Nanobody design against a YcfA family protein

The site on this YcfA family protein mixes acidic and basic side chains with a few hydrophobic ones, spread over helices, strands and loops. A binder has to cover the nonpolar patches while compensating any polar group that it cuts off from water. The binder here is a nanobody (VHH) of 119 residues. Every structure and binding effect described below comes from computation, not measurement.

Target sequence: MPKLPIISGKKAVQTLEKMGFVQSRQTGSHVVLKKLTSEGDIVCVVPLHRELRIGTLSGIIKQAQITANDFIRHL

Starting nanobody: QVKLQESGGGLVQPGGSLRLSCASSVPVSSLKMMGWYRQAPGKQRELVAGILSSGTTLYADSVKGRFTISRDDAKNTVFLQMNSLTTEDTAVYYCNAVLRRGGDLSRYWGQGTQVTVSS

Predicted structure:
């Protein structure tokens, strides 16, 4: 796994949007995003922190069912 | 609700170009996303390109650099310019719109337009 950068929740949301995710709703300080696939929606949840902990970002990437390399390419 | 009408499909030789259009019955600026999916025989439907309300565009890796999505808010229309077509681009292309409705996302589909790339 490549080294993940320190980024904001807002930047993570923007990056996921470039990968086909659409903001579904915001629940408090979290944004729910969805991407349509042939097997249904992939759902991930992003906290809108000014800085995401690396463990949190890694979890978002896993939830989004993408690779860290692909995520970094879309920053 | 949201009605989508595709046009511009057809038969084209490899290396050729086509321009797809999708007219929306509602303002395109009111939609969370509009885009194009495609489905080839025996394969699953896949996202090709999309444009978000913010203007952010996205593309499948297989079409990057060859396809361009754009939006004309005055005409309520989204376009897909497809250049350098190959036989692997042969598919039915579906326009898709995403709207937030009732606390979640609703998706609307056009009827599809056939694109055939053959020598």
């Amino acid at each position: 796994m490549p080294k993940l950068p320190i980024i904001s929740g807002k930047k993570a949301v923007q990056t996921l949007e470039k990968m086909g995710f659409v903001q579904s709703r915001q629940t408090g300080s979290h944004v729910v995003l969805k991407k349509l696939t042939s097997e249904g929606d992939i759902v991930c949840v992003v906290p809108l922190h000014r800085e995401l902990r690396i463990g949190t970002l890694s979890g978002i990437i896993k939830q989004a069912q993408i690779t860290a390399n692909d995520f970094i390419r879309h920053l | 609700q949201v009605k989508l009408q595709e046009s511009g499909g057809g038969l084209v030789q490899p290396g050729g170009s086509l321009r797809l259009s999708c007219a929306s019955s509602v303002p395109v600026s009111s939609l969370k996303m509009m885009g194009w999916y495609r489905q080839a025989p025996g394969k699953q439907r896949e996202l090709v390109a999309g444009i978000l309300s913010s203007g952010t565009t996205l593309y499948a890796d297989s079409v990057k650099g060859r396809f361009t999505i754009s939006r004309d808010d005055a005409k309520n229309t989204v376009f897909l310019q497809m250049n350098s077509l190959t036989t692997e681009d042969t598919a039915v292309y579906y326009c898709n719109a995403v709207l937030r409705r009732g606390g979640d996302l609703s998706r609307y589909w056009g009827q599809g337009t056939q694109v055939t790339v053959s020598s």

Numbering is sequential along each chain, with no antibody scheme applied. Substitutions are always in the nanobody, and each trial is compared with the reference, the best design up to that point.

In the starting model, the nanobody's CDR1 residues Lys32 and Met33 rest on target Val22, while CDR2 lies against target Glu17 and Gly20. CDR3 reaches target Val22, Ser24, Arg25, Lys34, Leu36 and Asp41. From the framework, Tyr37 and Trp109 touch target Leu36, and Gln44 hydrogen-bonds to target Ser38.

Trial 1. Per the calculation, D104S+L105F appears to compromise binding severely. In the reference, CDR3 Asp104 forms a hydrogen bond to target Ser24 and a salt bridge with target Lys34, and Leu105 lies against target Val22 and Ser24. The variant cannot be placed reliably on the target, so its contacts are unknown. Serine gives up the charge and phenylalanine adds bulk, and either could be responsible.

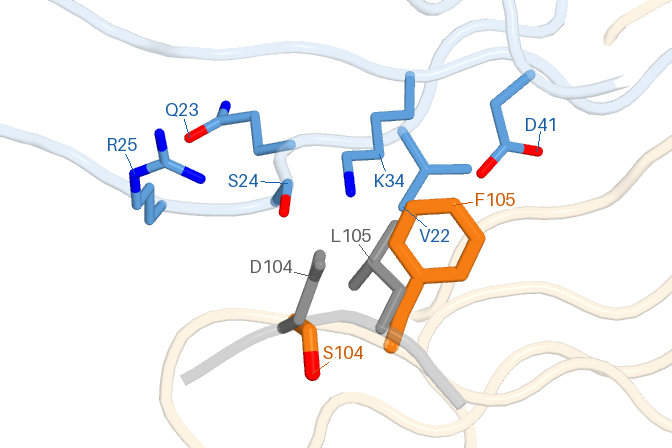
The D104S+L105F positions near target Val22, Ser24 and Lys34, with old side chains in gray, new ones in orange and target residues in blue. The close-ups each come from a single predicted structure, whose polar contacts are dashed; the discussion ignores those that don't recur across predictions.

Trial 2. The D104S+R107V variant is expected to show much weaker binding than the reference. CDR3 Arg107 normally lies along target Leu36 and pairs with target Asp41, so these substitutions remove the charges that face both Lys34 and Asp41. Again, no dependable complex emerges. D104S is common to both trials so far, which casts suspicion on it without isolating it.

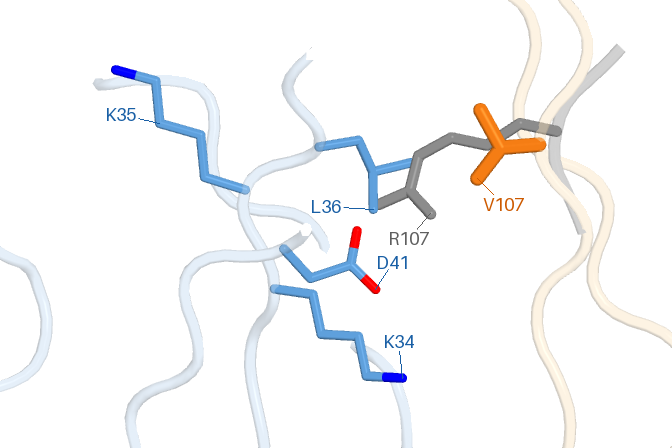
R107V beside target Lys34, Leu36 and Asp41.

Trial 3. Status of L52N: predicted affinity about the same as the reference. CDR2 Leu52 rests against target Glu17, whereas asparagine only grazes it. That contact seems to contribute little, or its loss is offset by placing a polar group beside a charged one. Leu52 stays.

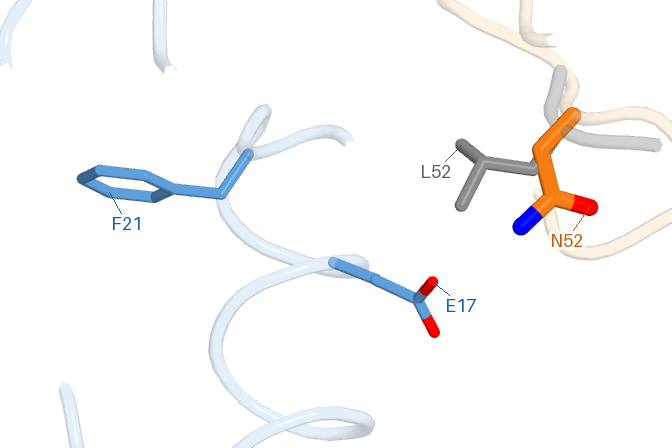
L52N with target Glu17 and Phe21.

Trial 4. L58I+D104L appears, by prediction, to compromise binding heavily. CDR2 Leu58 sits against target Gly20, and isoleucine moves the side-chain branch closer to the nanobody's backbone. Leucine at 104 can reproduce neither the hydrogen bond to target Ser24 nor the salt bridge with Lys34. The variant has no trustworthy pose, and the effects of its substitutions cannot be separated.

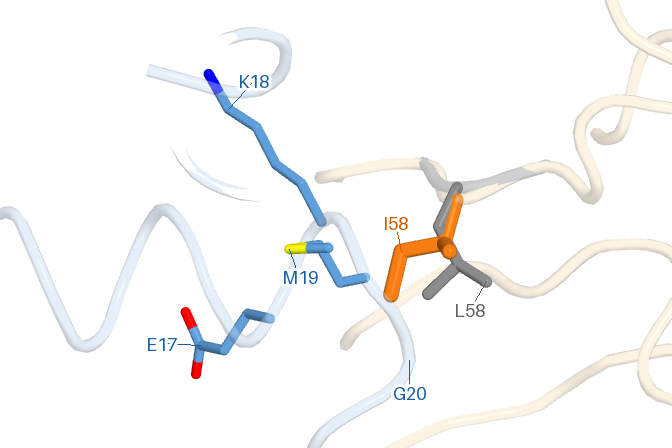
L58I near target Glu17, Lys18 and Gly20, with the variant laid onto the earlier design's pose.

Trial 5. The T56L variant is predicted to bind more weakly than the reference. CDR2 Thr56 only brushes target Lys18. Leucine is longer and more hydrophobic, but the modelled complex is too uncertain to show where it goes, so the contacts offer no explanation.

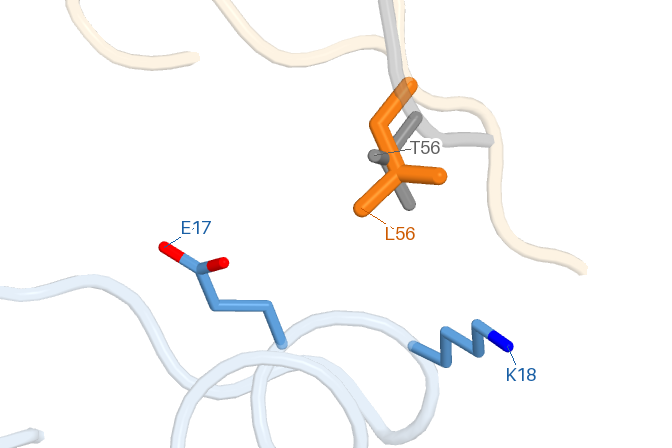
T56L beside target Glu17 and Lys18.

Trial 6. Status of L58K: predicted affinity greatly diminished versus the reference. Lysine replaces the leucine on target Gly20, and no reliable binding arrangement is found. One possible reason is that a positive charge is costly to bury here, especially near target Lys18. The starting design remains the reference.

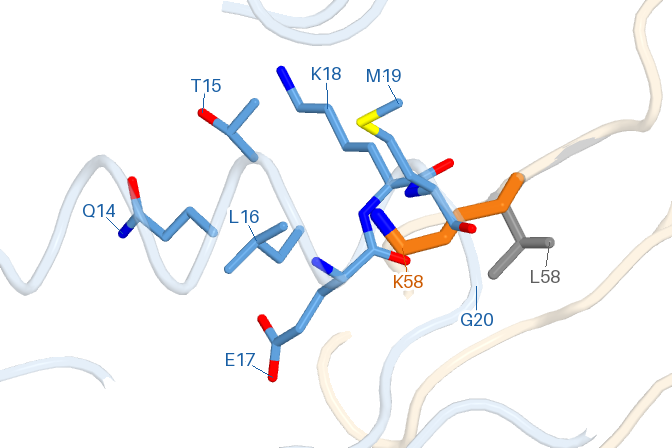
L58K near target Glu17, Lys18 and Gly20, with the variant superimposed on the earlier design's pose.

Trial 7. Per the calculation, L58Q appears to boost binding greatly. Glutamine keeps the contact that leucine makes with target Gly20 and adds hydrogen bonds to the backbone of target Glu17 and Phe21. Glycine has no side chain, so the main chain around it is accessible, and a neutral amide can satisfy polar groups that leucine can only cover. This plausibly explains the gain, and the contrast with lysine suggests that polarity alone is not enough. The variant becomes the reference.

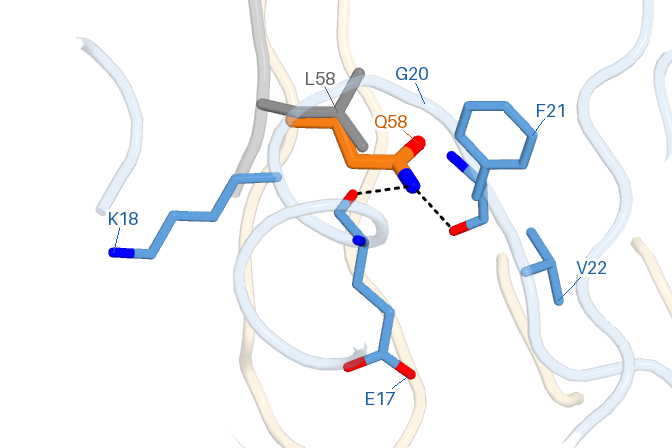
L58Q with target Glu17, Gly20 and Phe21.

Trial 8. The T56L variant, now built on Gln58, is expected to show stronger binding than the reference. In this background Thr56 already rests on target Lys18, and leucine extends the contact to Glu17. Both target residues have nonpolar carbon stems beneath their charged tips, which a leucine can lie across. The same substitution is unfavorable in trial 5, so its value seems to depend on Gln58 holding CDR2 in place. Leu56 is carried forward.

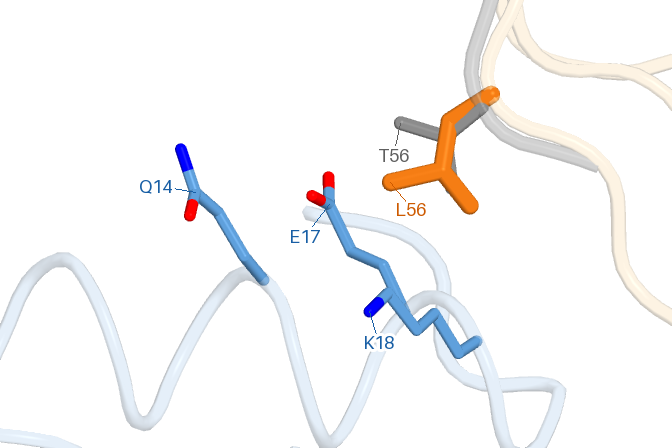
T56L with target Gln14, Glu17 and Lys18.

Trial 9. Status of Q58S+G103D: predicted affinity diminished versus the reference. Ser58 touches target Lys18 but loses glutamine's backbone hydrogen bonds and its contact with Gly20, presumably because it is too short. In CDR3, Gly103 hardly reaches target Ser24 and Arg25, while Asp103 leans on Arg25 without forming a salt bridge. The lost hydrogen bonds are a likely cause, although replacing a flexible glycine could also matter.

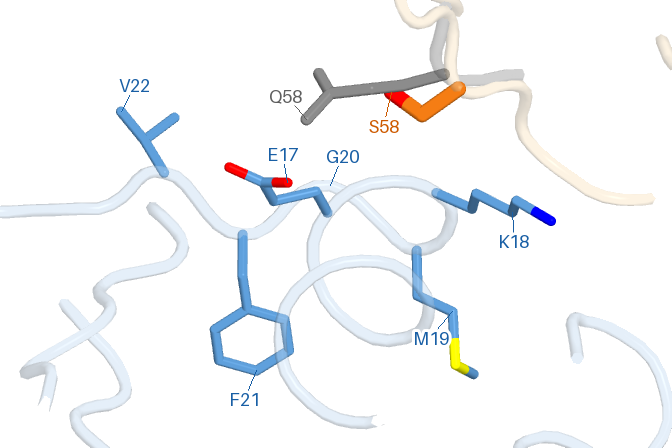
Q58S near target Glu17, Lys18, Gly20 and Phe21.

Trial 10. R107Q appears, in the prediction, to compromise binding sharply. Glutamine still lies on target Leu36 but cannot keep arginine's salt bridge with Asp41. The nanobody's Val98 gains contact with Leu36, while its Tyr37 loses that contact and its Gln44 lets go of target Ser38. Removing the ion pair seems to loosen this side of the interface, with little in return. Arg107 stays in the reference.

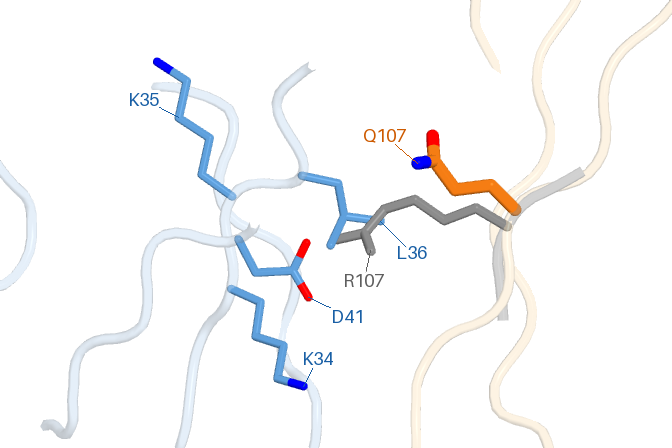
R107Q beside target Lys34, Leu36 and Asp41.

Trial 11. The M33R+R107Q variant is predicted to show stronger binding than the reference. In CDR1, Arg33 keeps methionine's contact with target Val22 and adds a hydrogen bond to the backbone of Gly20. Gln107 again touches target Leu36 without the salt bridge. The framework also shifts: Tyr37 trades its packing against target Leu36 for a hydrogen bond to that residue's backbone, and Gln44 moves from target Ser38 to contact and hydrogen-bond with Glu39. Only M33R separates this variant from trial 10, so it accounts for the recovery, probably by securing the target backbone near Gln58. Whether Gln107 is preferable to arginine alongside Arg33 is untested. Both substitutions enter the reference.

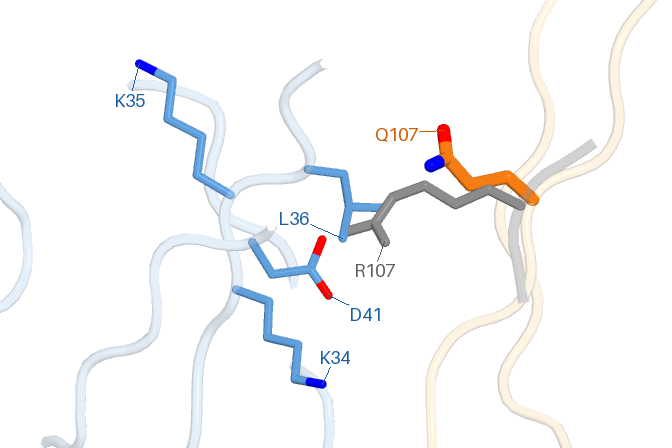
R107Q, from the M33R+R107Q variant, with target Lys34, Leu36 and Asp41.

Trial 12. Status of L56Y: predicted affinity much lower than the reference. Tyrosine touches target Glu17 and Lys18 just as leucine does, so the contacts alone do not explain the drop. A large, rigid ring may fit their stems less well.

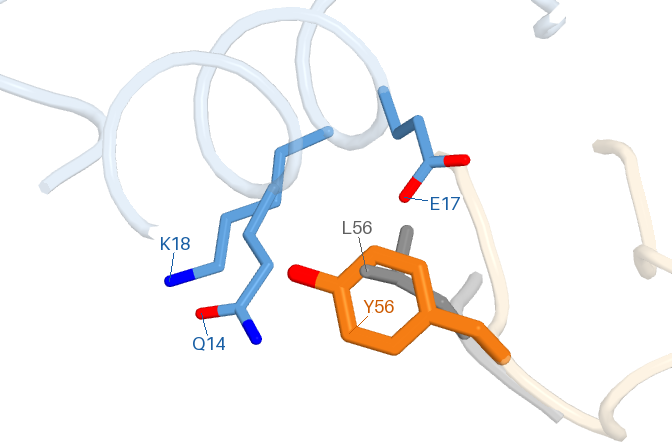
L56Y against target Glu17 and Lys18.

Trial 13. Per the calculation, L56N appears to compromise binding severely. Asparagine hydrogen-bonds to target Glu17 but gives up leucine's packing on Glu17 and Lys18. Farther off, the nanobody's Tyr37 loses its hydrogen bond to the backbone of target Leu36. A bond to an exposed carboxylate competes with water and probably cannot repay the lost nonpolar contact.

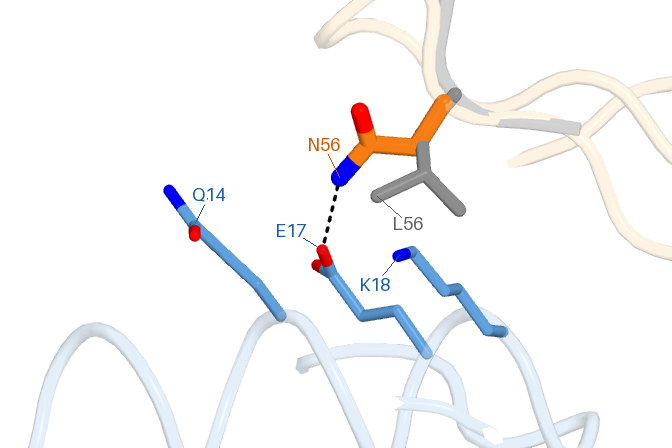
L56N with target Gln14, Glu17 and Lys18.

Trial 14. The Q107F variant is expected to bind more weakly than the reference. Phenylalanine, like glutamine, rests on target Leu36. The nanobody's Trp109 gains contact with that leucine, but its Val98 and Leu105 lose theirs. The ring seems to displace neighbors that already cover this hydrophobic spot.

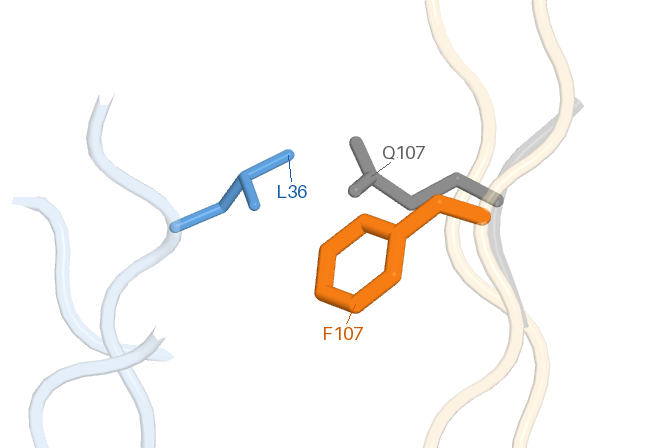
Q107F against target Leu36.

Trial 15. Status of L52F: predicted affinity greatly diminished versus the reference. Phenylalanine keeps leucine's contact with target Glu17 and also reaches Val22, as does the nanobody's Lys32. However, Gln58 comes off target Gly20 and gains packing and a backbone hydrogen bond at Lys18. Tyr37 loses its hydrogen bond to target Leu36, and Gln44 no longer packs against target Glu39. Since the smaller asparagine is tolerated in trial 3, the extra bulk probably pushes the nanobody out of position.

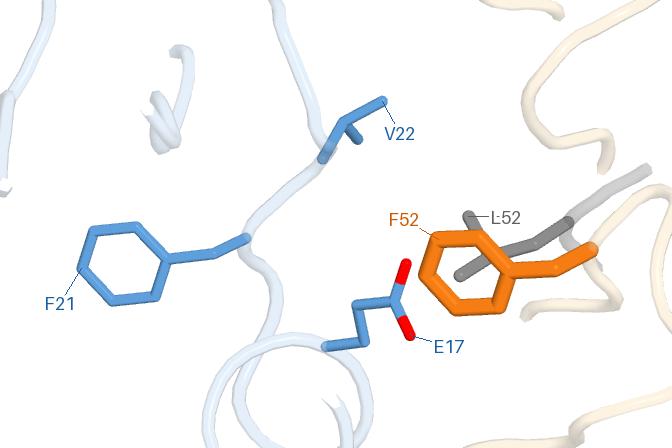
L52F with target Glu17, Phe21 and Val22.

Trial 16. L105F appears, by prediction, to compromise binding. In the reference, Leu105 spans target Val22, Ser24, Lys34 and Leu36, and phenylalanine touches the same residues. The nanobody's Lys32 gains contact with Val22, but its framework Asp61 comes close to target Asp70, a like charge. The larger ring may tilt the complex into that repulsion. L105F could therefore also contribute to the result of trial 1.

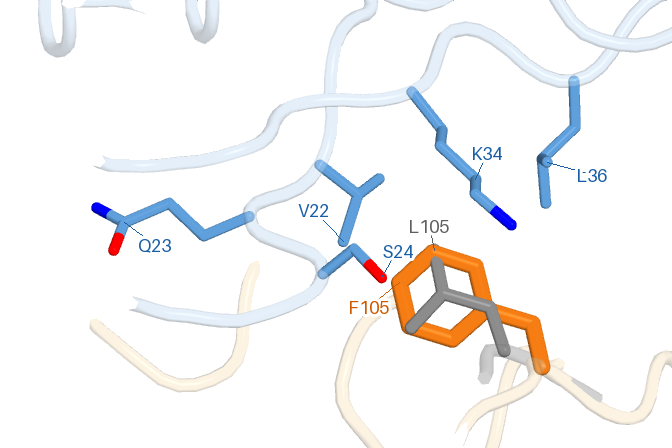
L105F among target Val22, Ser24, Lys34 and Leu36.

Trial 17. The L56V variant is predicted to show weaker binding than the reference. Valine still touches target Glu17 and Lys18, but it is shorter than leucine and probably covers their stems less fully. Its penalty is milder than that of tyrosine or asparagine, consistent with a preference for a medium-sized aliphatic side chain. Leu56 is kept.

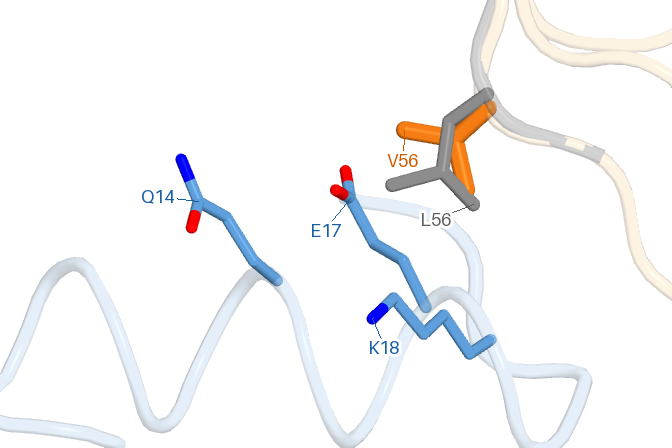
L56V beside target Glu17 and Lys18.

The best design overall is that of trial 11, which carries M33R+T56L+L58Q+R107Q. It is predicted to bind far better than the starting nanobody, and its interface is modelled with confidence.

Final nanobody: QVKLQESGGGLVQPGGSLRLSCASSVPVSSLKRMGWYRQAPGKQRELVAGILSSGLTQYADSVKGRFTISRDDAKNTVFLQMNSLTTEDTAVYYCNAVLRRGGDLSQYWGQGTQVTVSS

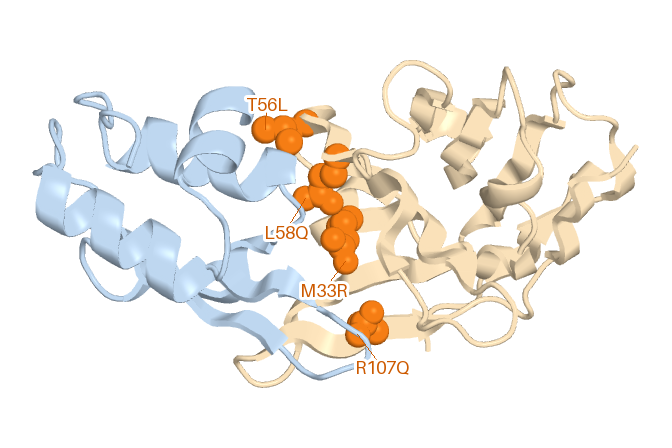
The whole final complex, with the target in pale blue, the nanobody in pale orange and the side chains that differ from the start as orange spheres.

The predictions favor a binder that hydrogen-bonds to the target backbone around Glu17, Gly20 and Phe21. Glutamine at nanobody position 58 gives the largest gain, and arginine at 33 joins it while also covering target Val22. With Gln58 in place, leucine is the preferred residue at 56, lying across the stems of target Glu17 and Lys18.

The target surface formed by Val22, Ser24, Lys34 and Leu36 suits leucine at nanobody position 105, with Val98 and Gln107 sharing Leu36. Asp104 is worth keeping opposite target Lys34: every variant lacking it fares much worse, though none changes it alone. The final model also has nanobody Arg100 and Tyr37 bonded to the backbone of target Ser24 and Leu36, respectively. Its framework Gln44, Asp61 and Lys64 meet target Glu39, Arg73 and His74, in that order. None of these supporting positions is tested by substitution.

The predictions disfavor aromatic rings at nanobody positions 52, 56, 105 and 107, lysine at 58, and asparagine or valine in place of Leu56. They also disfavor giving up the Arg107 salt bridge to target Asp41 without a compensating change such as M33R.